Biochemist: The target is a DUF4919 domain-containing protein from Chitinophagaceae: MIHLFQAYLEAPSAASFSELRNAVITHPDYEPYGDALSDLNGQLDGGHFEEAGANTDINLLLSPRAHLLKSFAWHKCGHEDGERAEQFLYRMMLDGIRGTGDGSREQPYLVSSVADEHDLLQALGEELDTQDLLEESGRRLDHVVTKSGAEWYFDVTDVLAQLERARS

The starting design is a 78-residue minibinder: MKLLDRFKNSNDKDKPFILKYLAEHGDEYDELLEMTGAEAYKSLTRKEKKVIAMRVMAMIGVDDEDELEAFLDDDDDD

The two are predicted to dock like this:
Amino acid sequence: MIHLFQAYLEAPSAASFSELRNAVITHPDYEPYGDALSDLNGQLDGGHFEEAGANTDINLLLSPRAHLLKSFAWHKCGHEDGERAEQFLYRMMLDGIRGTGDGSREQPYLVSSVADEHDLLQALGEELDTQDLLEESGRRLDHVVTKSGAEWYFDVTDVLAQLERARS
Amino acid sequence: MKLLDRFKNSNDKDKPFILKYLAEHGDEYDELLEMTGAEAYKSLTRKEKKVIAMRVMAMIGVDDEDELEAFLDDDDDD
């Protein structure tokens, strides 16, 4: 996995991000409906900034908001190198998701958790109005209509497949 | 549009510590977001790149110093 991550950083592309993403979603600890983000928020609320910044849950790696939260944590610790590193990772993971598609029905954004949808809408300057789950051609899509009237599609197939495996 | 303004207009706007942080440091994020990914990575110092490598190795369960050195050497760009 480290080599896939390095490949993505050195040559950012849809292909290199896809390889990294596939390694994460097939990781035995991948748990997109787990508590990783809520636990991270709890560490921040409790003032445990060093723990939050150093949190090693694999479910945080691809999450742009996780890196924003960890950047804040390192800021509170006065660890400028850690803060800068997490700012960069926020940017790279957001770009990775944006590079998976264009948000159309034909080329939906490919997410590894539902929180990614909110991060991406935020980056697009959009505010969620309604959301419906669609199933078509072996895919599971979140169809989002925003308050501006824009329509965005997110592929949640791998997210829901992992949830179904965990419950079985 | 600045990251702070996007956050204020999102469903996440009720996270006051993030809004406070972005009010103080949002320009750093905006600068990174305007670069290409390659430019952003090259803007990092070697120490910052080492922190990135160490954090990711910890998350994926790798603690091999030889892999850390290989990461940093491949990353130095000739």

How does it sit?

Structural biologist: Binder helices 1 and 2 cover target L68, F72 and Y90, while helices 3 and 4 meet target F5, L61 and F88. All structures and binding outcomes here are computed estimates, and none has been measured.

Biochemist: With that as the template, what does Y21→K do? Binder Y21 lies against target L68, F72 and H75 and hydrogen-bonds to S71, E83 and Q87.

Structural biologist: It gives a predicted loss, and the candidate cannot be placed reliably. Lysine probably cannot replace a ring that offers both a broad surface and a hydroxyl.

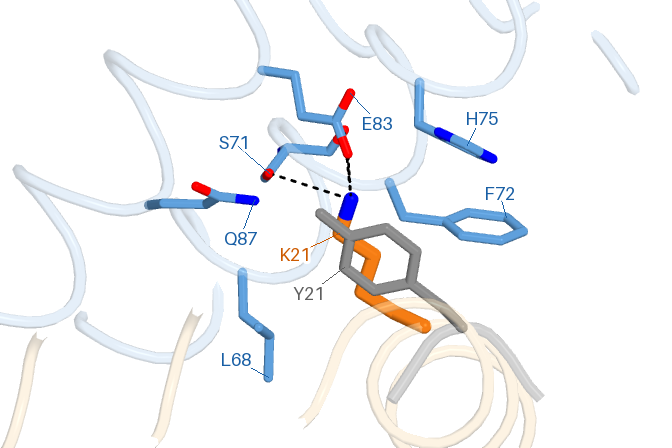
Y21→K beside target S71, F72 and E83, with the old side chain gray, the new one orange and target residues blue. Throughout, dashed lines are the polar contacts of just the one model drawn; the discussion ignores those that don't recur across predictions.

Biochemist: And Y29→F? This tyrosine touches target L68, Q87 and Y90 and hydrogen-bonds to S71.

Structural biologist: A large predicted gain makes this the template. Phenylalanine keeps the ring contacts without the hydrogen bond, and binder L32 and L33 now reach target R91 and Y90, respectively. Burying the hydroxyl may have cost more than its bond returned.

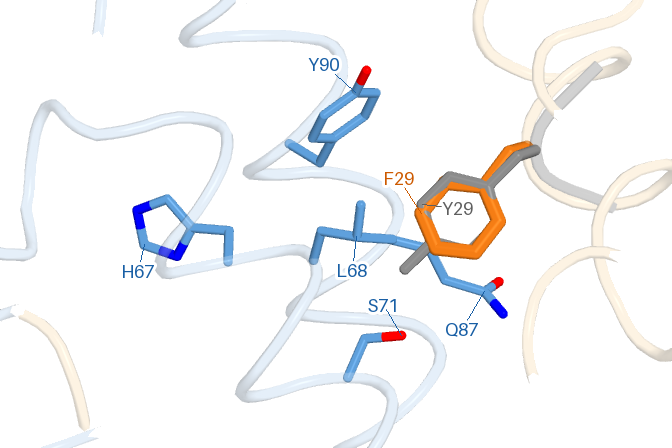
Y29→F among target L68, S71, Q87 and Y90.

Biochemist: What about N9→Y/E28→L? Binder N9 grazes target E127, while binder E28 hydrogen-bonds to target Q87 near the like-charged E83.

Structural biologist: The pair brings a predicted loss. Tyrosine still only grazes target E127, and leucine skims R84 and Q87. Losing the hydrogen bond may outweigh any relief from repulsion, though neither change is isolated.

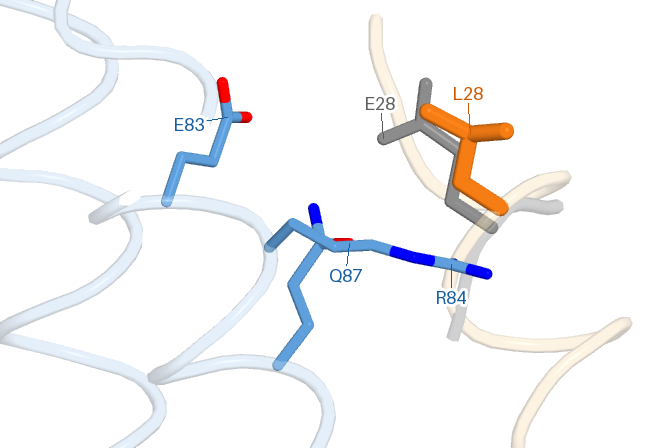
E28→L near target E83, R84 and Q87.

Biochemist: How does L22→M/D75→K fare? Binder L22 brushes target L68, and binder D75 is near another acid, target E10.

Structural biologist: It suffers a large predicted loss. Methionine settles against target L68 and lysine forms a salt bridge with E10, so the local contacts don't explain it. Contacts lost elsewhere, with target Y90, R91 and Q122, may contribute.

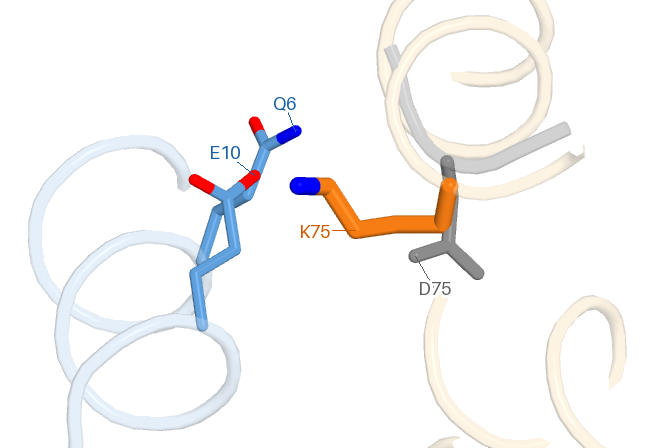
D75→K beside target Q6 and E10.

Biochemist: And I18→L/L33→F? Binder I18 rests on target L68, and binder L33 on target Y90 and R91.

Structural biologist: That is a predicted gain, and both changes join the template. Leucine keeps target L68, while phenylalanine holds Y90 and R91 and also reaches L94. The ring plausibly fills that patch better, but I can't divide the credit.

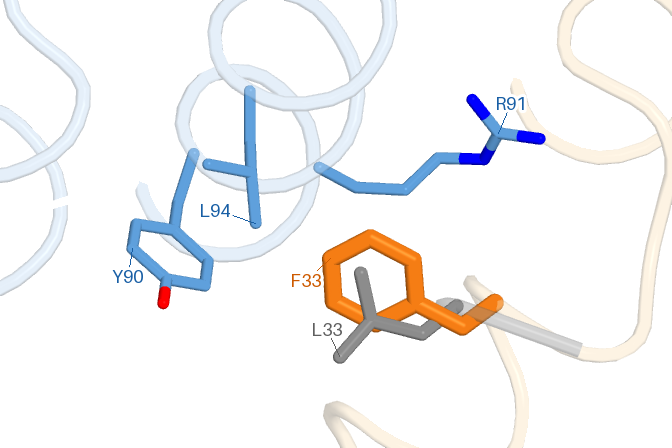
L33→F with target Y90, R91 and L94.

Biochemist: What happens with F17→Q/Y21→S? Binder F17 covers target L69 and F72, and binder Y21 engages target S71, F72, H75 and E83.

Structural biologist: The predicted loss is large. Glutamine meets target N41 instead, and serine retains only F72. Removing both rings probably leaves this surface poorly covered.

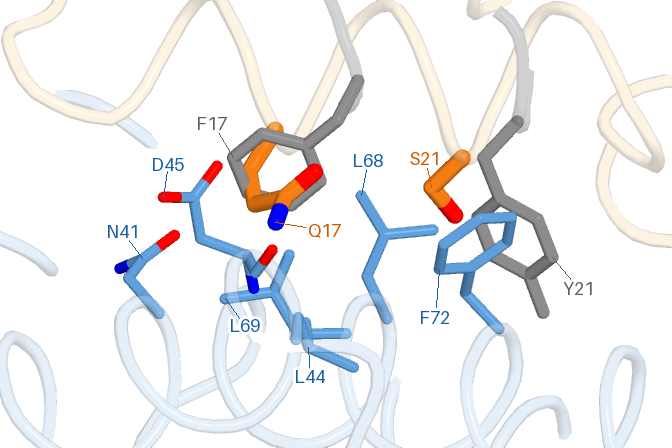
F17→Q/Y21→S near target N41, L69 and F72, with the old binder laid onto the new pose.

Biochemist: What of D74→S? The aspartate has only glancing contact with target Q6 and E10.

Structural biologist: Predicted binding is about level, so the template stays. Serine hydrogen-bonds to both residues, but those bonds may merely replace bonds to water.

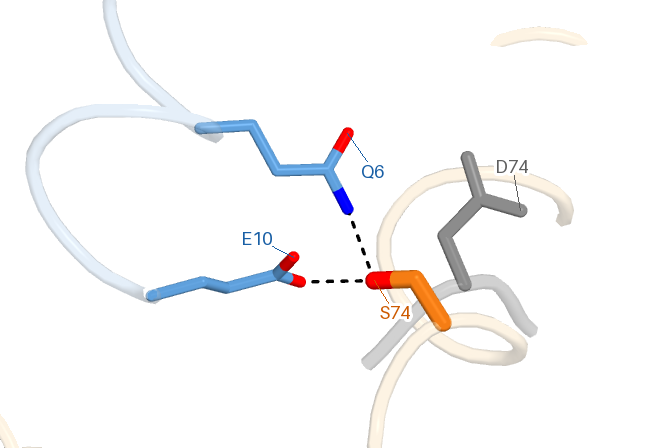
D74→S beside target Q6 and E10.

Biochemist: And D78→N, at the binder's tip, which has no lasting target contact?

Structural biologist: The prediction hardly moves, and the change is left out. Asparagine finds no steady partner either, so the charge here probably matters little.

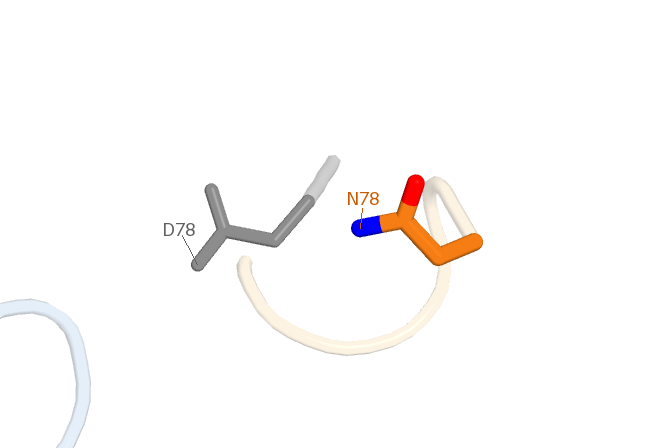
D78→N with the old binder laid onto the new pose and no target residue close enough to draw.

Biochemist: How about S10→K/I52→L? Binder S10 touches target Q122, and binder I52 nestles among target F5, A85, F88 and L89.

Structural biologist: It is roughly a predicted tie, and neither is kept. Lysine just brushes target E127, while leucine keeps the pocket contacts and adds target L9. The pocket seems to accept either aliphatic shape, although the changes could offset each other.

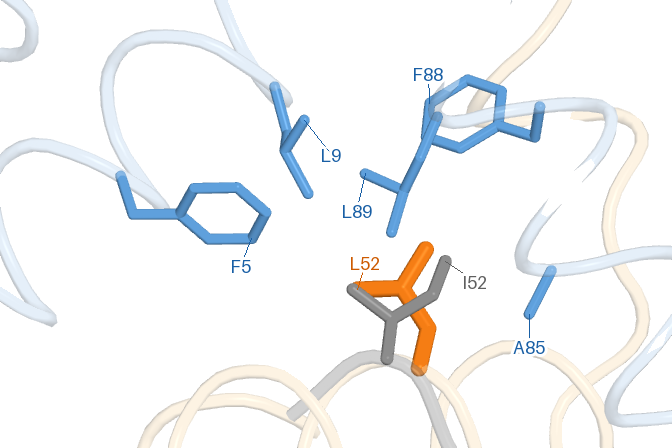
I52→L among target F5, L9, A85, F88 and L89.

Biochemist: And Y21→V/Y41→L? Binder Y21 has its ring contacts and bonds to target S71 and E83, and binder Y41 lies against target L9, E10 and F88.

Structural biologist: A large predicted loss follows. Valine touches target L68 and F72 without hydrogen bonds, and leucine meets L9 and P12 but leaves F88. Binder Y21 again looks important, though the change at 41 could share the blame.

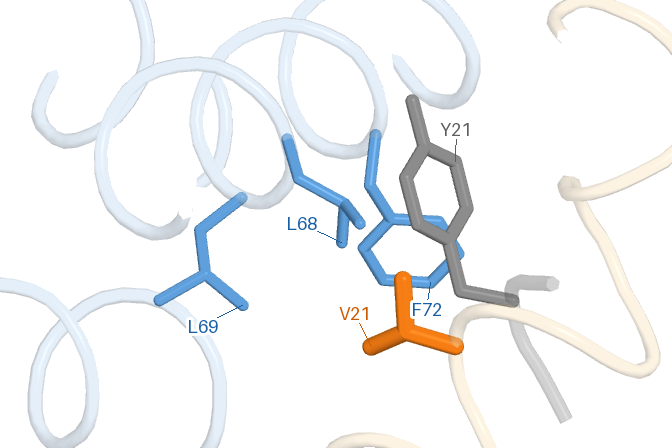
Y21→V near target L68, L69 and F72, with the old binder laid onto the new pose.

Biochemist: What does R6→Q/E48→N do? Binder R6 bonds to the backbone of target A123, near R98. Binder E48 touches target D81 and R84.

Structural biologist: It yields a predicted gain and becomes the template. Glutamine hydrogen-bonds to target Q122, and asparagine to the side chain and backbone of target D81. Each replaces a like-charge encounter with a neutral polar group, which likely helps, but their separate effects are unknown.

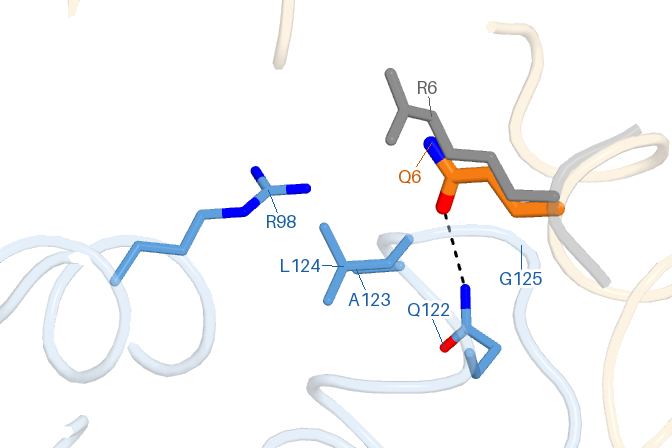
R6→Q near target R98, Q122 and A123.

Biochemist: Then Q6→Y? The binder's glutamine has that bond to target Q122 and touches A123.

Structural biologist: This candidate shows a predicted loss. Tyrosine touches both residues without the bond, and nearby contacts with target G125, E127 and L128 drop away. Its bulk may displace the neighboring binder loop.

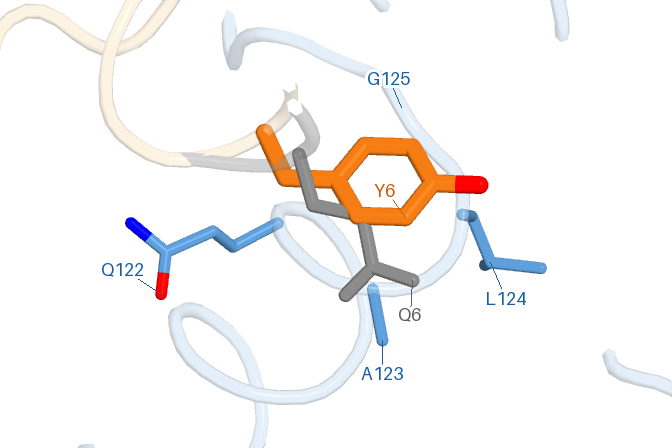
Q6→Y beside target Q122, A123 and G125.

Biochemist: And E67→H? The glutamate scarcely reaches target I2 and H3.

Structural biologist: Predicted binding is essentially unchanged, and the template stands. Histidine leans on target I2, perhaps too peripherally to matter.

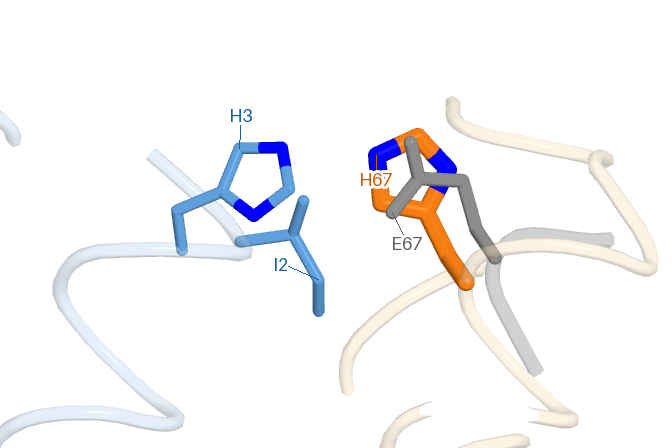
E67→H near target I2 and H3.

Biochemist: What about N48→Y/F71→N? Binder N48 bonds to target D81 and touches R84, and binder F71 covers target I2, F5 and Q6.

Structural biologist: There is a large predicted loss, with no dependable binding arrangement to inspect. Tyrosine might crowd a small polar site, and asparagine might uncover a hydrophobic one.

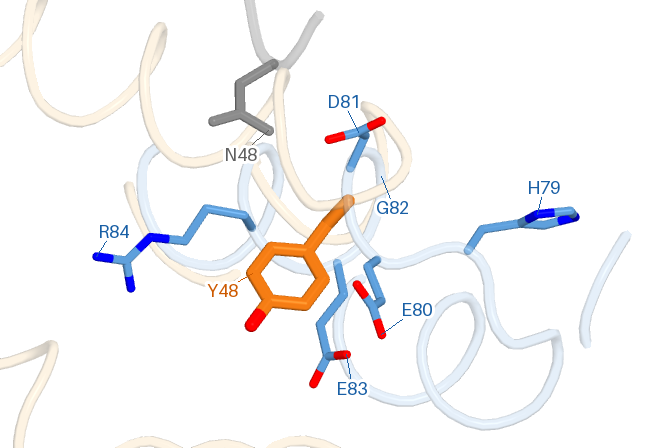
N48→Y near target D81 and R84, with the candidate laid onto the template's pose.

Biochemist: How does F17→L fare, given the ring's contacts with target L69 and F72?

Structural biologist: It comes out about even in the prediction and isn't adopted. Leucine only skims target F72, while binder L18 picks up target L69. The ring seems dispensable here, possibly because its neighbor compensates.

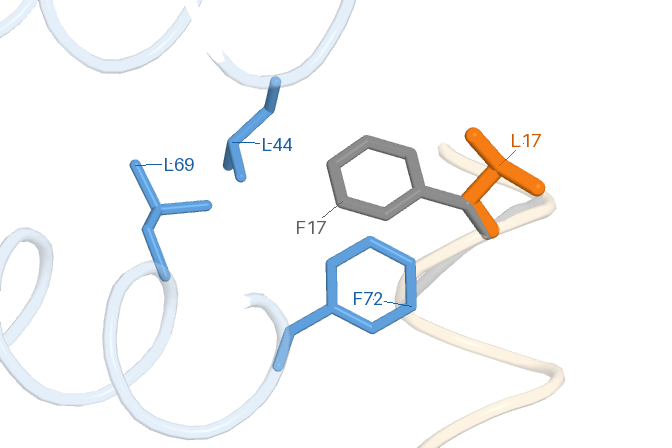
F17→L with target L44, L69 and F72.

Biochemist: And Q6→E/H25→M? Binder Q6 bonds to target Q122, and binder H25 rests against target H75.

Structural biologist: Together they cause a large predicted loss. Glutamate touches target Q122 and A123 without the bond, methionine hardly reaches H75, and contacts along target G125 to L128 thin out. Either change could be responsible.

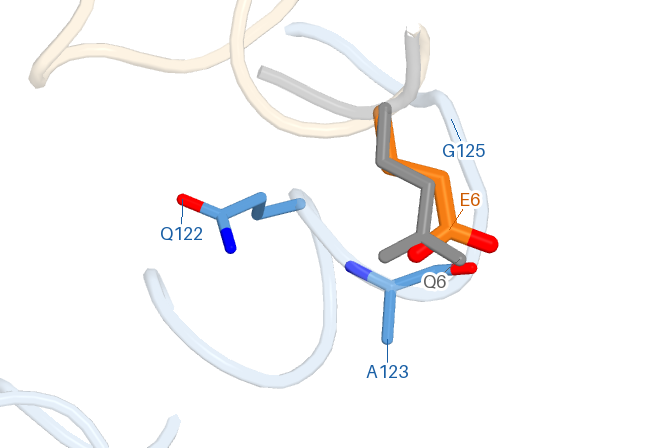
Q6→E beside target Q122, A123 and G125.

Biochemist: Which design comes out best overall?

Structural biologist: The template carrying R6→Q/I18→L/Y29→F/L33→F/E48→N, a large predicted gain over the start, with a confidently modelled interface: MKLLDQFKNSNDKDKPFLLKYLAEHGDEFDELFEMTGAEAYKSLTRKNKKVIAMRVMAMIGVDDEDELEAFLDDDDDD

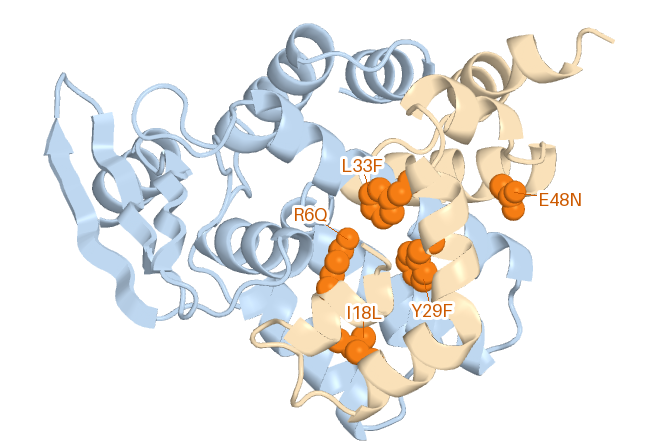
The whole final complex, with the target pale blue, the binder pale orange and side chains that differ from the start as orange spheres.

Biochemist: So what does this target want from a binder?

Structural biologist: The predictions favor an aromatic face on helix 2. That means tyrosine at binder position 21, bonding to target S71 and E83, and phenylalanine at binder 29, against target L68 and Y90. Phenylalanine at binder 33 and leucine at 18 are favored as a pair, as are neutral amides at 6 and 48, facing target Q122 and D81.

Hydrophobic binder residues Y41, I52, V56 and F71 cover the patch around target F5 and F88, though their individual worth is untested. Leucine appears tolerated at binder 17 and 52, and the changes at 67, 74 and 78 make little difference.

The predictions argue against replacing binder Y21 or putting tyrosine at 6. From paired changes only, they also discourage glutamate at 6 and disturbing binder H25, E28, N48 or F71. An added salt bridge or hydrogen bond near the binder's tail is no assurance of a predicted gain.